Scientist: The target is SarZ, an HTH-type transcriptional regulator from Lactococcus, and the design is a 68-residue minibinder.

Target: MKKKEGKSVLLKLSEQTQGEPLVLMYLFKNTGETIVPSNIAEFIGTSSARVASILNNLEDKGMISREISRDDRRKILVSLTDKGRRATSAHRTRSINRVSQVFKQMGEEKTNAFIDNWNLFLEIGKNLVDDSEKEDYDD

Starting design: HSVASGESVEELLESILDILFKGFLKLLEARKKTDDPELKKEISAAIEAIQGIILNPTFGPLFGLLPN

Modelled complex:
Amino acid sequence: MKKKEGKSVLLKLSEQTQGEPLVLMYLFKNTGETIVPSNIAEFIGTSSARVASILNNLEDKGMISREISRDDRRKILVSLTDKGRRATSAHRTRSINRVSQVFKQMGEEKTNAFIDNWNLFLEIGKNLVDDSEKEDYDD
Amino acid sequence: HSVASGESVEELLESILDILFKGFLKLLEARKKTDDPELKKEISAAIEAIQGIILNPTFGPLFGLLPN
């Protein structure tokens, strides 16, 4: 956490329901997984009361739905609606455009190097993980 | 040599988001399943690292995760 700290960001989240993009993206990326409000509270670093408020607002907008779990009736499962999924996908596209502007200012050479190094990092990391799960791994 | 196309940027964004969001859920599940207190501590540190990236005042807004 930066020195001027998660408290400042947390206040923004609590004041303006600014956790909505985080919640929507979390649900979008974890489609098909069992998600309960406490998972979301821990993810964004906020209280259960604040998450309940965010979820209420998103449900009022038709972005999410909540269902009682068939396996544990004490659990409420949170998921995206079709509207929520489409809105989150569109928001993601706008983020891609914004990241593209950063790379445009960096220039083609530095942009290509960044992407190549990111992919190399992931490739090396994957090989290290695969090696630890297999008895033998060539290098 | 990579090409800085919209597809390359989209793949980068997807890769970063998968690590942050899918990785977080898997870390929560892993922490819940283990009884080893040292492993729980390591998993919690990884959880905090992901939160720190998402809450970063440049990264969060750039990726559409936080307001400016």

How does the binder sit?

Colleague: Every structure and binding outcome here is computed, not measured. The binder's first helix makes most of the contacts. Its L12, I16 and I19 lie against target W118, its E10, E14 and D18 pair with target R92 or K29, and its F21 nestles among target M25, Y26, K29 and F43. The second helix reaches target E42, while the third helix and tail run past target V99 and L22.

Scientist: Call the best design so far the parent sequence. How does a binder with S15->W and I47->H compare?

Colleague: It is predicted to bind far more weakly, with no reliable pose. Binder S15 hydrogen-bonds to target W118, while I47, in the second helix, only grazes target E42. A bulky tryptophan may crowd W118, though neither replacement is isolated.

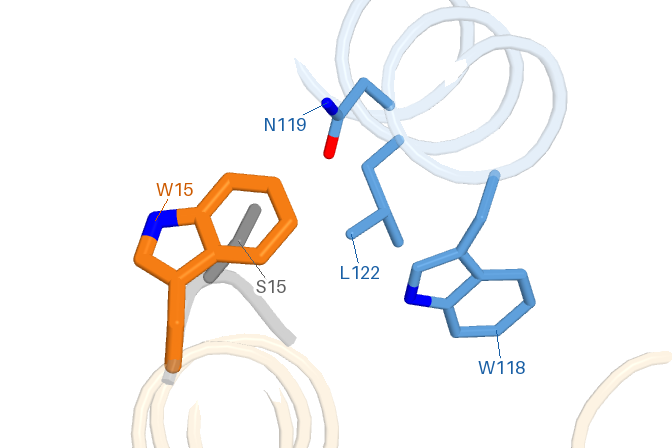
S15->W near target W118, N119 and L122, with the old side chain gray, the new one orange and target residues blue. The close-ups each come from a single predicted structure, whose polar contacts are dashed; the text goes by what most predictions agree on, which may be fewer bonds.

Scientist: What would you anticipate from F21->Y with P57->I?

Colleague: A steep predicted decline, again without a dependable pose. Binder P57, in the third helix, has no lasting target contact, so suspicion falls on position 21. Its largely nonpolar pocket may not accommodate tyrosine's hydroxyl.

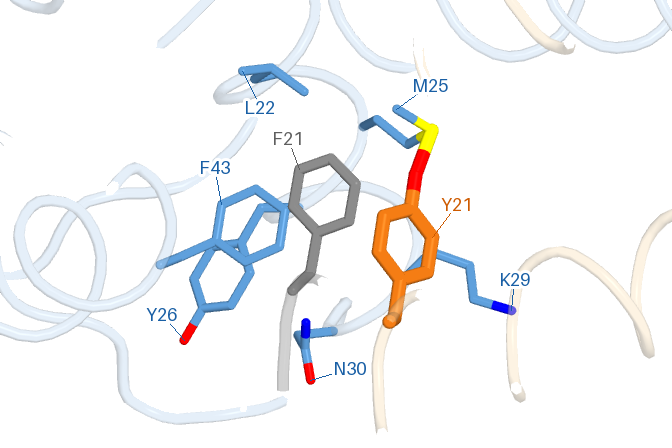
F21->Y among target M25, Y26, K29 and F43.

Scientist: Does binding rise after F21->K and F63->Y?

Colleague: No, predicted binding falls sharply, and the placement is uncertain. Lysine would put a charge where the ring fits. Binder F63 rests on target V99, so an added hydroxyl there could also cost something.

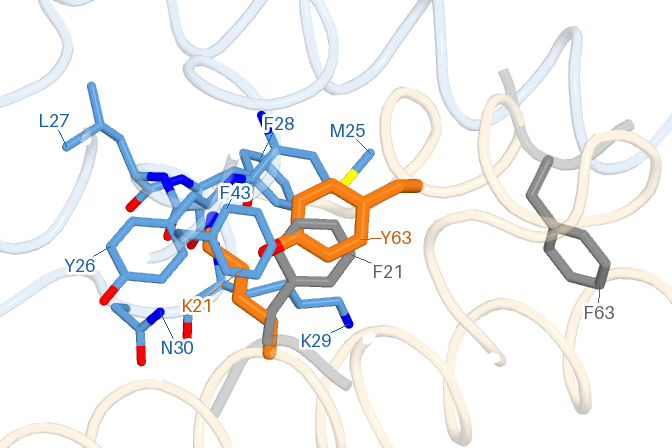
The F21->K, F63->Y variant laid onto the earlier pose, near target M25, Y26, K29 and F43.

Scientist: How does the design with E14->D and Q51->R bind?

Colleague: More tightly, by prediction, and it becomes the parent sequence. The shorter D14 keeps the salt bridges to target K29 and R92. In the second helix, Q51 hydrogen-bonds to the backbone of target E42, whereas R51 also bonds to that of F43 and touches G45. Arginine's reach and multiple donors plausibly suit the carbonyls at this helix end, though either replacement may contribute.

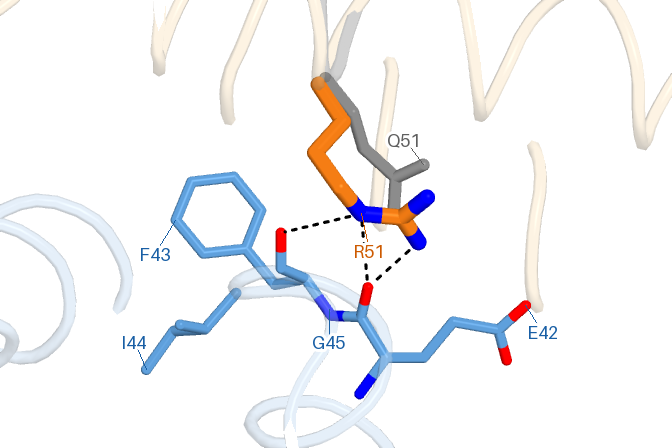
Q51->R beside target E42, F43, I44 and G45.

Scientist: What would you expect from D14->E with F21->E?

Colleague: A large drop in predicted binding, with no trustworthy pose. Binder E14 merely restores the starting residue, so the likelier cause is a carboxylate in the pocket that held F21.

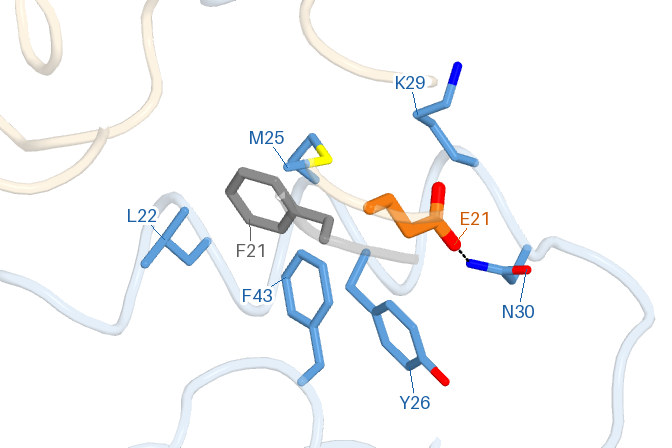
F21->E among target M25, Y26, K29 and F43.

Scientist: Does D14->E with L65->M increase binding?

Colleague: No, it is computed to fall a long way. E14 retains both salt bridges. In the binder's tail, L65 touches target L22 and M25, but M65 touches only L22. Branched leucine may fit better, although these small differences hardly explain so large a loss.

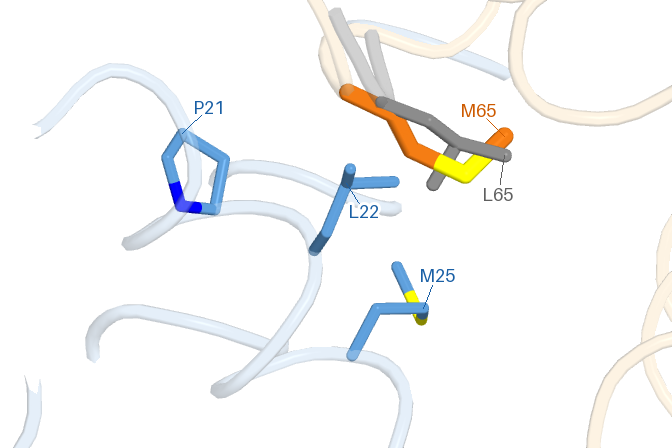
L65->M near target P21, L22 and M25.

Scientist: How does E10->Y with K22->L compare with the parent sequence?

Colleague: Modelled binding is weaker. Y10 still lies on target I96, but offers target R92 a hydrogen bond in place of a salt bridge. Binder position 22 moves its contact from target K29 to E33. Losing the charge pair may matter, as may setting leucine beside an acid.

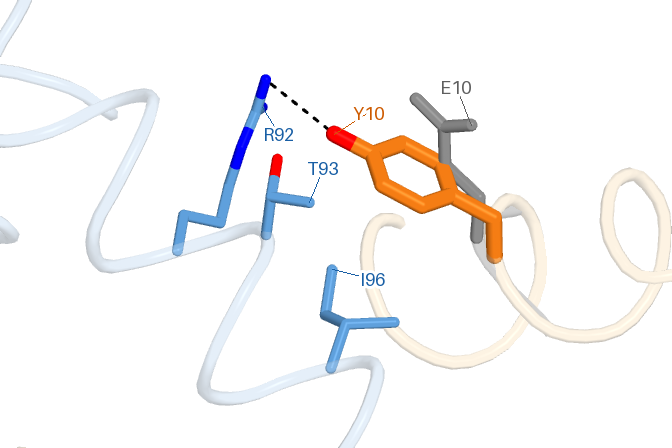
E10->Y near target R92, T93 and I96.

Scientist: What should L13->Y do on its own?

Colleague: It improves predicted binding and is carried forward. In the first helix, L13 contacts target S95 and I96, and Y13 extends that to R92. The larger ring probably covers more of this target helix, outweighing a few contacts lost elsewhere.

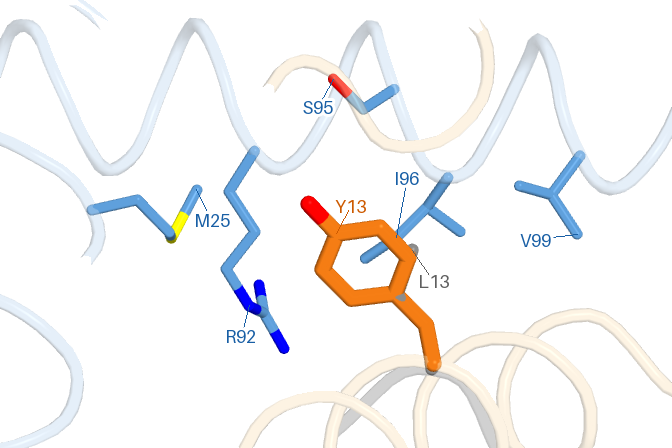
L13->Y against target R92, S95 and I96.

Scientist: Does binding rise with P61->R?

Colleague: No, the prediction stays about flat, and the parent sequence stands. Either residue at this third-helix position makes a backbone hydrogen bond to target R98, so the side chain seems to matter little.

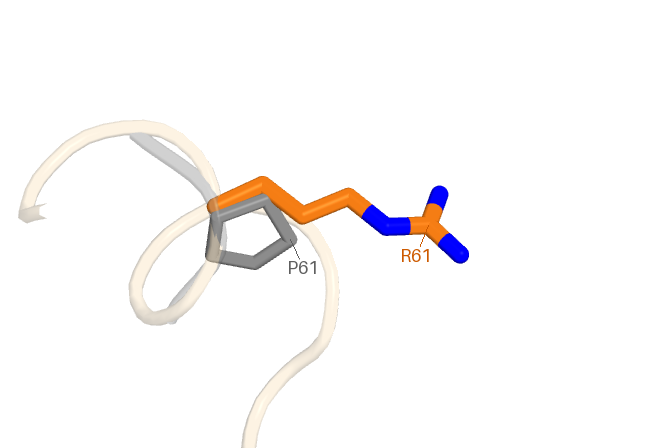
P61->R, with no target residue close enough to be drawn.

Scientist: Describe binding with L17->K and F21->L.

Colleague: It is predicted to be much weaker, and the binder shifts. Its position 17 leaves target M25 and K29 for P21, while its position 21 leaves the pocket for target P21 and L22. Adding a charge and removing a ring on neighboring turns probably undermines the same nonpolar patch.

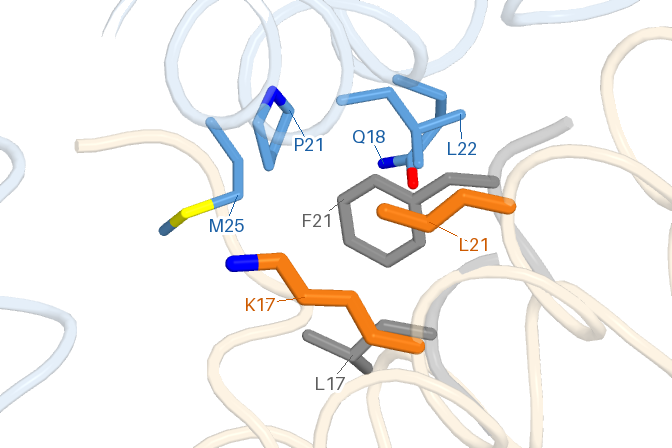
F21->L and L17->K near target Q18, P21, L22 and M25, with the old binder laid onto the new pose.

Scientist: What would you anticipate for I16->A with I19->E?

Colleague: A severe predicted decline, leaving no credible pose. Both isoleucines lean on target W118, and I19 also meets target L122. Shrinking one and charging the other presumably strips away that hydrophobic cover.

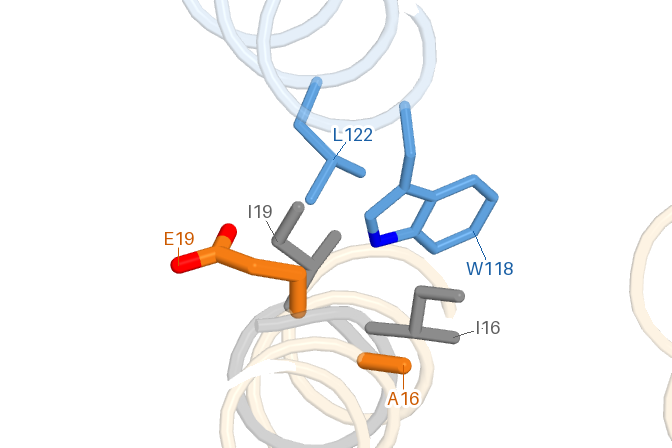
I16->A and I19->E beside target W118 and L122.

Scientist: Does binding go up after F24->R with P61->R?

Colleague: Yes, it is predicted to rise, and both enter the parent sequence. In the first helix, F24 lies against target E42 and F43. R24 keeps the F43 contact and hydrogen-bonds to both backbones, while binder K32 takes over from R31 in pairing with E42. Since P61->R alone changes little, position 24 probably supplies the gain.

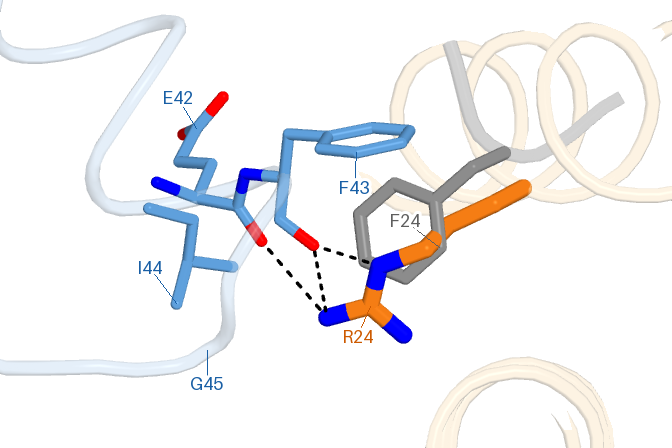
F24->R beside target E42, F43, I44 and G45.

Scientist: How does the design with F21->E and R51->K fare?

Colleague: Its computed binding is far weaker. E21 gains a hydrogen bond to target N30 but loses the ring's contacts with L22 and M25. K51 gives up arginine's bond to the backbone of target I44 and only brushes G45. Both losses may count.

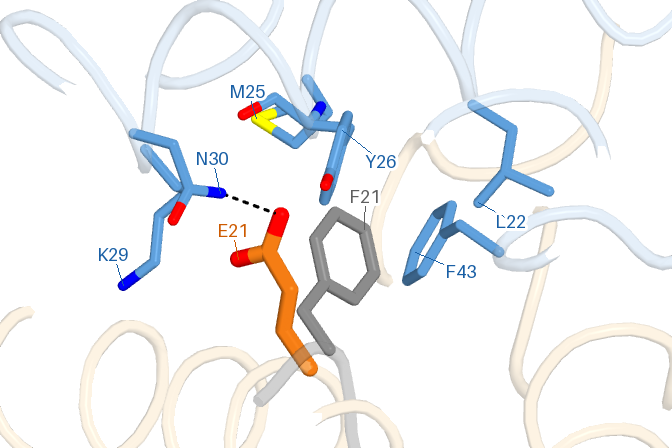
F21->E near target Y26, K29, N30 and F43.

Scientist: What would P67->Q bring?

Colleague: Essentially no predicted change. In the tail, P67 rests on target Q18 and P21, whereas Q67 just skims T17 and P21. That peripheral packing appears dispensable.

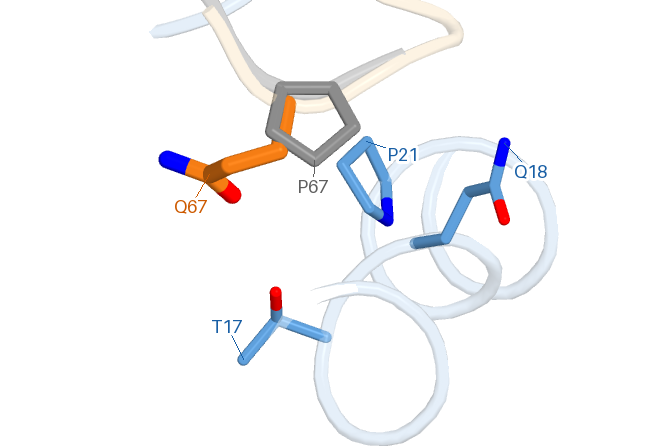
P67->Q near target T17, Q18 and P21.

Scientist: Do V3->E and Y13->H raise binding?

Colleague: No, modelled binding drops steeply. In the binder's opening loop, V3 touches target N112, but E3 finds no regular partner. H13 hydrogen-bonds to target S95 and stays on I96, yet loses R92. The smaller, more polar ring may cover this surface poorly, though the two effects cannot be separated.

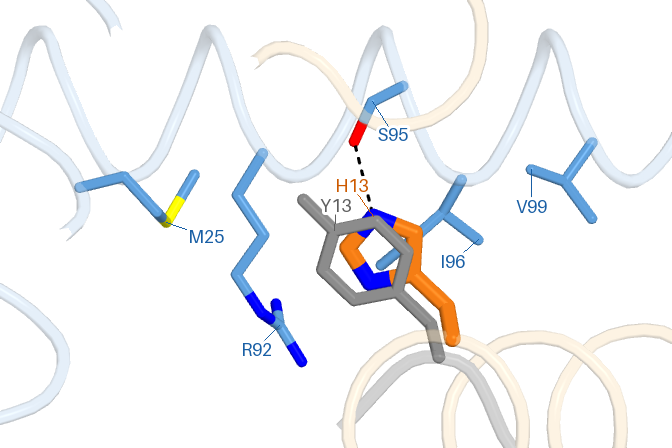
Y13->H near target R92, S95 and I96.

Scientist: How does L12->I with R24->V compare?

Colleague: It is predicted to bind more tightly and becomes the parent sequence. In the first helix, I12 keeps target F103 and W118 and trades F114 for I115. V24 still touches target F43 but cannot make arginine's backbone bonds to E42 and F43, which binder R51 now takes up. One arginine may be enough there, though the gain could come from either replacement.

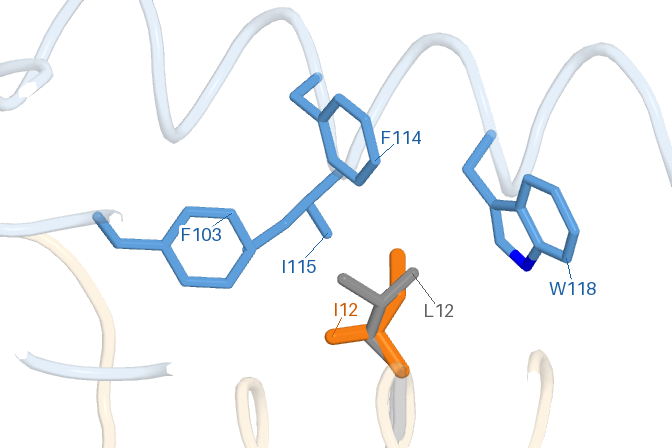
L12->I among target F103, F114, I115 and W118.

Scientist: What do you expect from I12->M with R51->L?

Colleague: A large predicted decline. M12 touches target F103, F114 and W118, as leucine does. L51 contacts target L13 instead and loses the backbone bonds to E42, F43 and I44. Its side chain has no donor, which makes it the likelier cause.

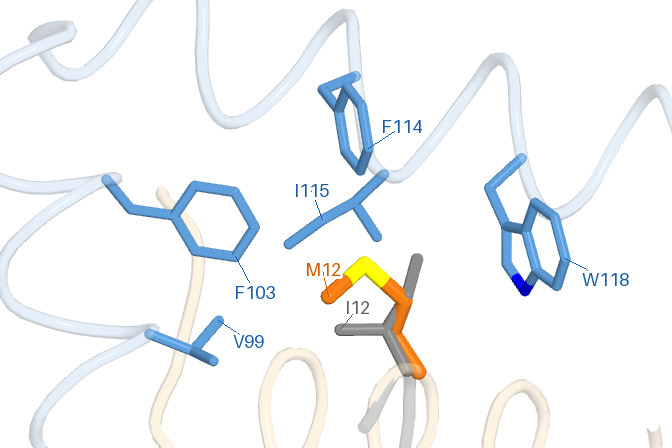
I12->M among target F103, F114, I115 and W118.

Scientist: Which design is best overall?

Colleague: The one carrying L12->I, L13->Y, E14->D, F24->V, Q51->R and P61->R. It is predicted to bind far better than the start, with a confidently modelled interface.

Its sequence: HSVASGESVEEIYDSILDILFKGVLKLLEARKKTDDPELKKEISAAIEAIRGIILNPTFGRLFGLLPN

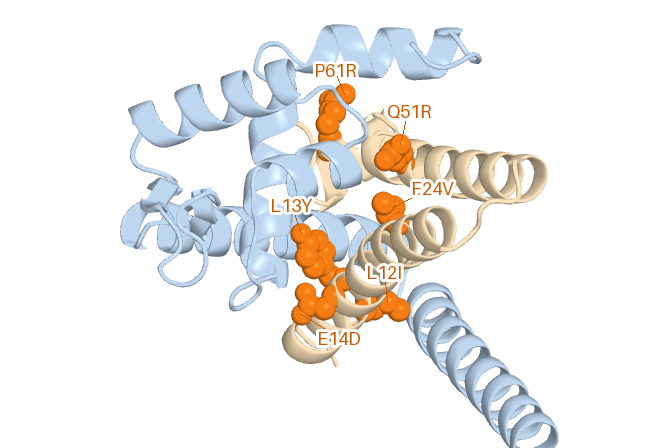
The final complex, with the target pale blue, the binder pale orange and side chains that differ from the start as orange spheres.

Scientist: So what does this target want from a binder?

Colleague: The predictions favor a hydrophobic face on the first helix: isoleucines at 12, 16 and 19 around target W118, leucine at 17, and phenylalanine at 21 among target M25, Y26 and F43. Tyrosine at 13, along target R92, S95 and I96, is the one gain shown by a lone replacement.

Around that face, they favor acids at binder positions 10 and 14 toward target R92 and K29, and arginine at 51 for the target backbone from E42 to I44. The best design also keeps a small serine at 15 and leucine at 65, while positions 24, 61 and 67 allow some variety.

They argue against charging or trimming the hydrophobic face, and against lysine or leucine at 51. Every design that replaces binder F21 fares far worse, even with tyrosine. These warnings all come from paired replacements, so each position's share remains an inference.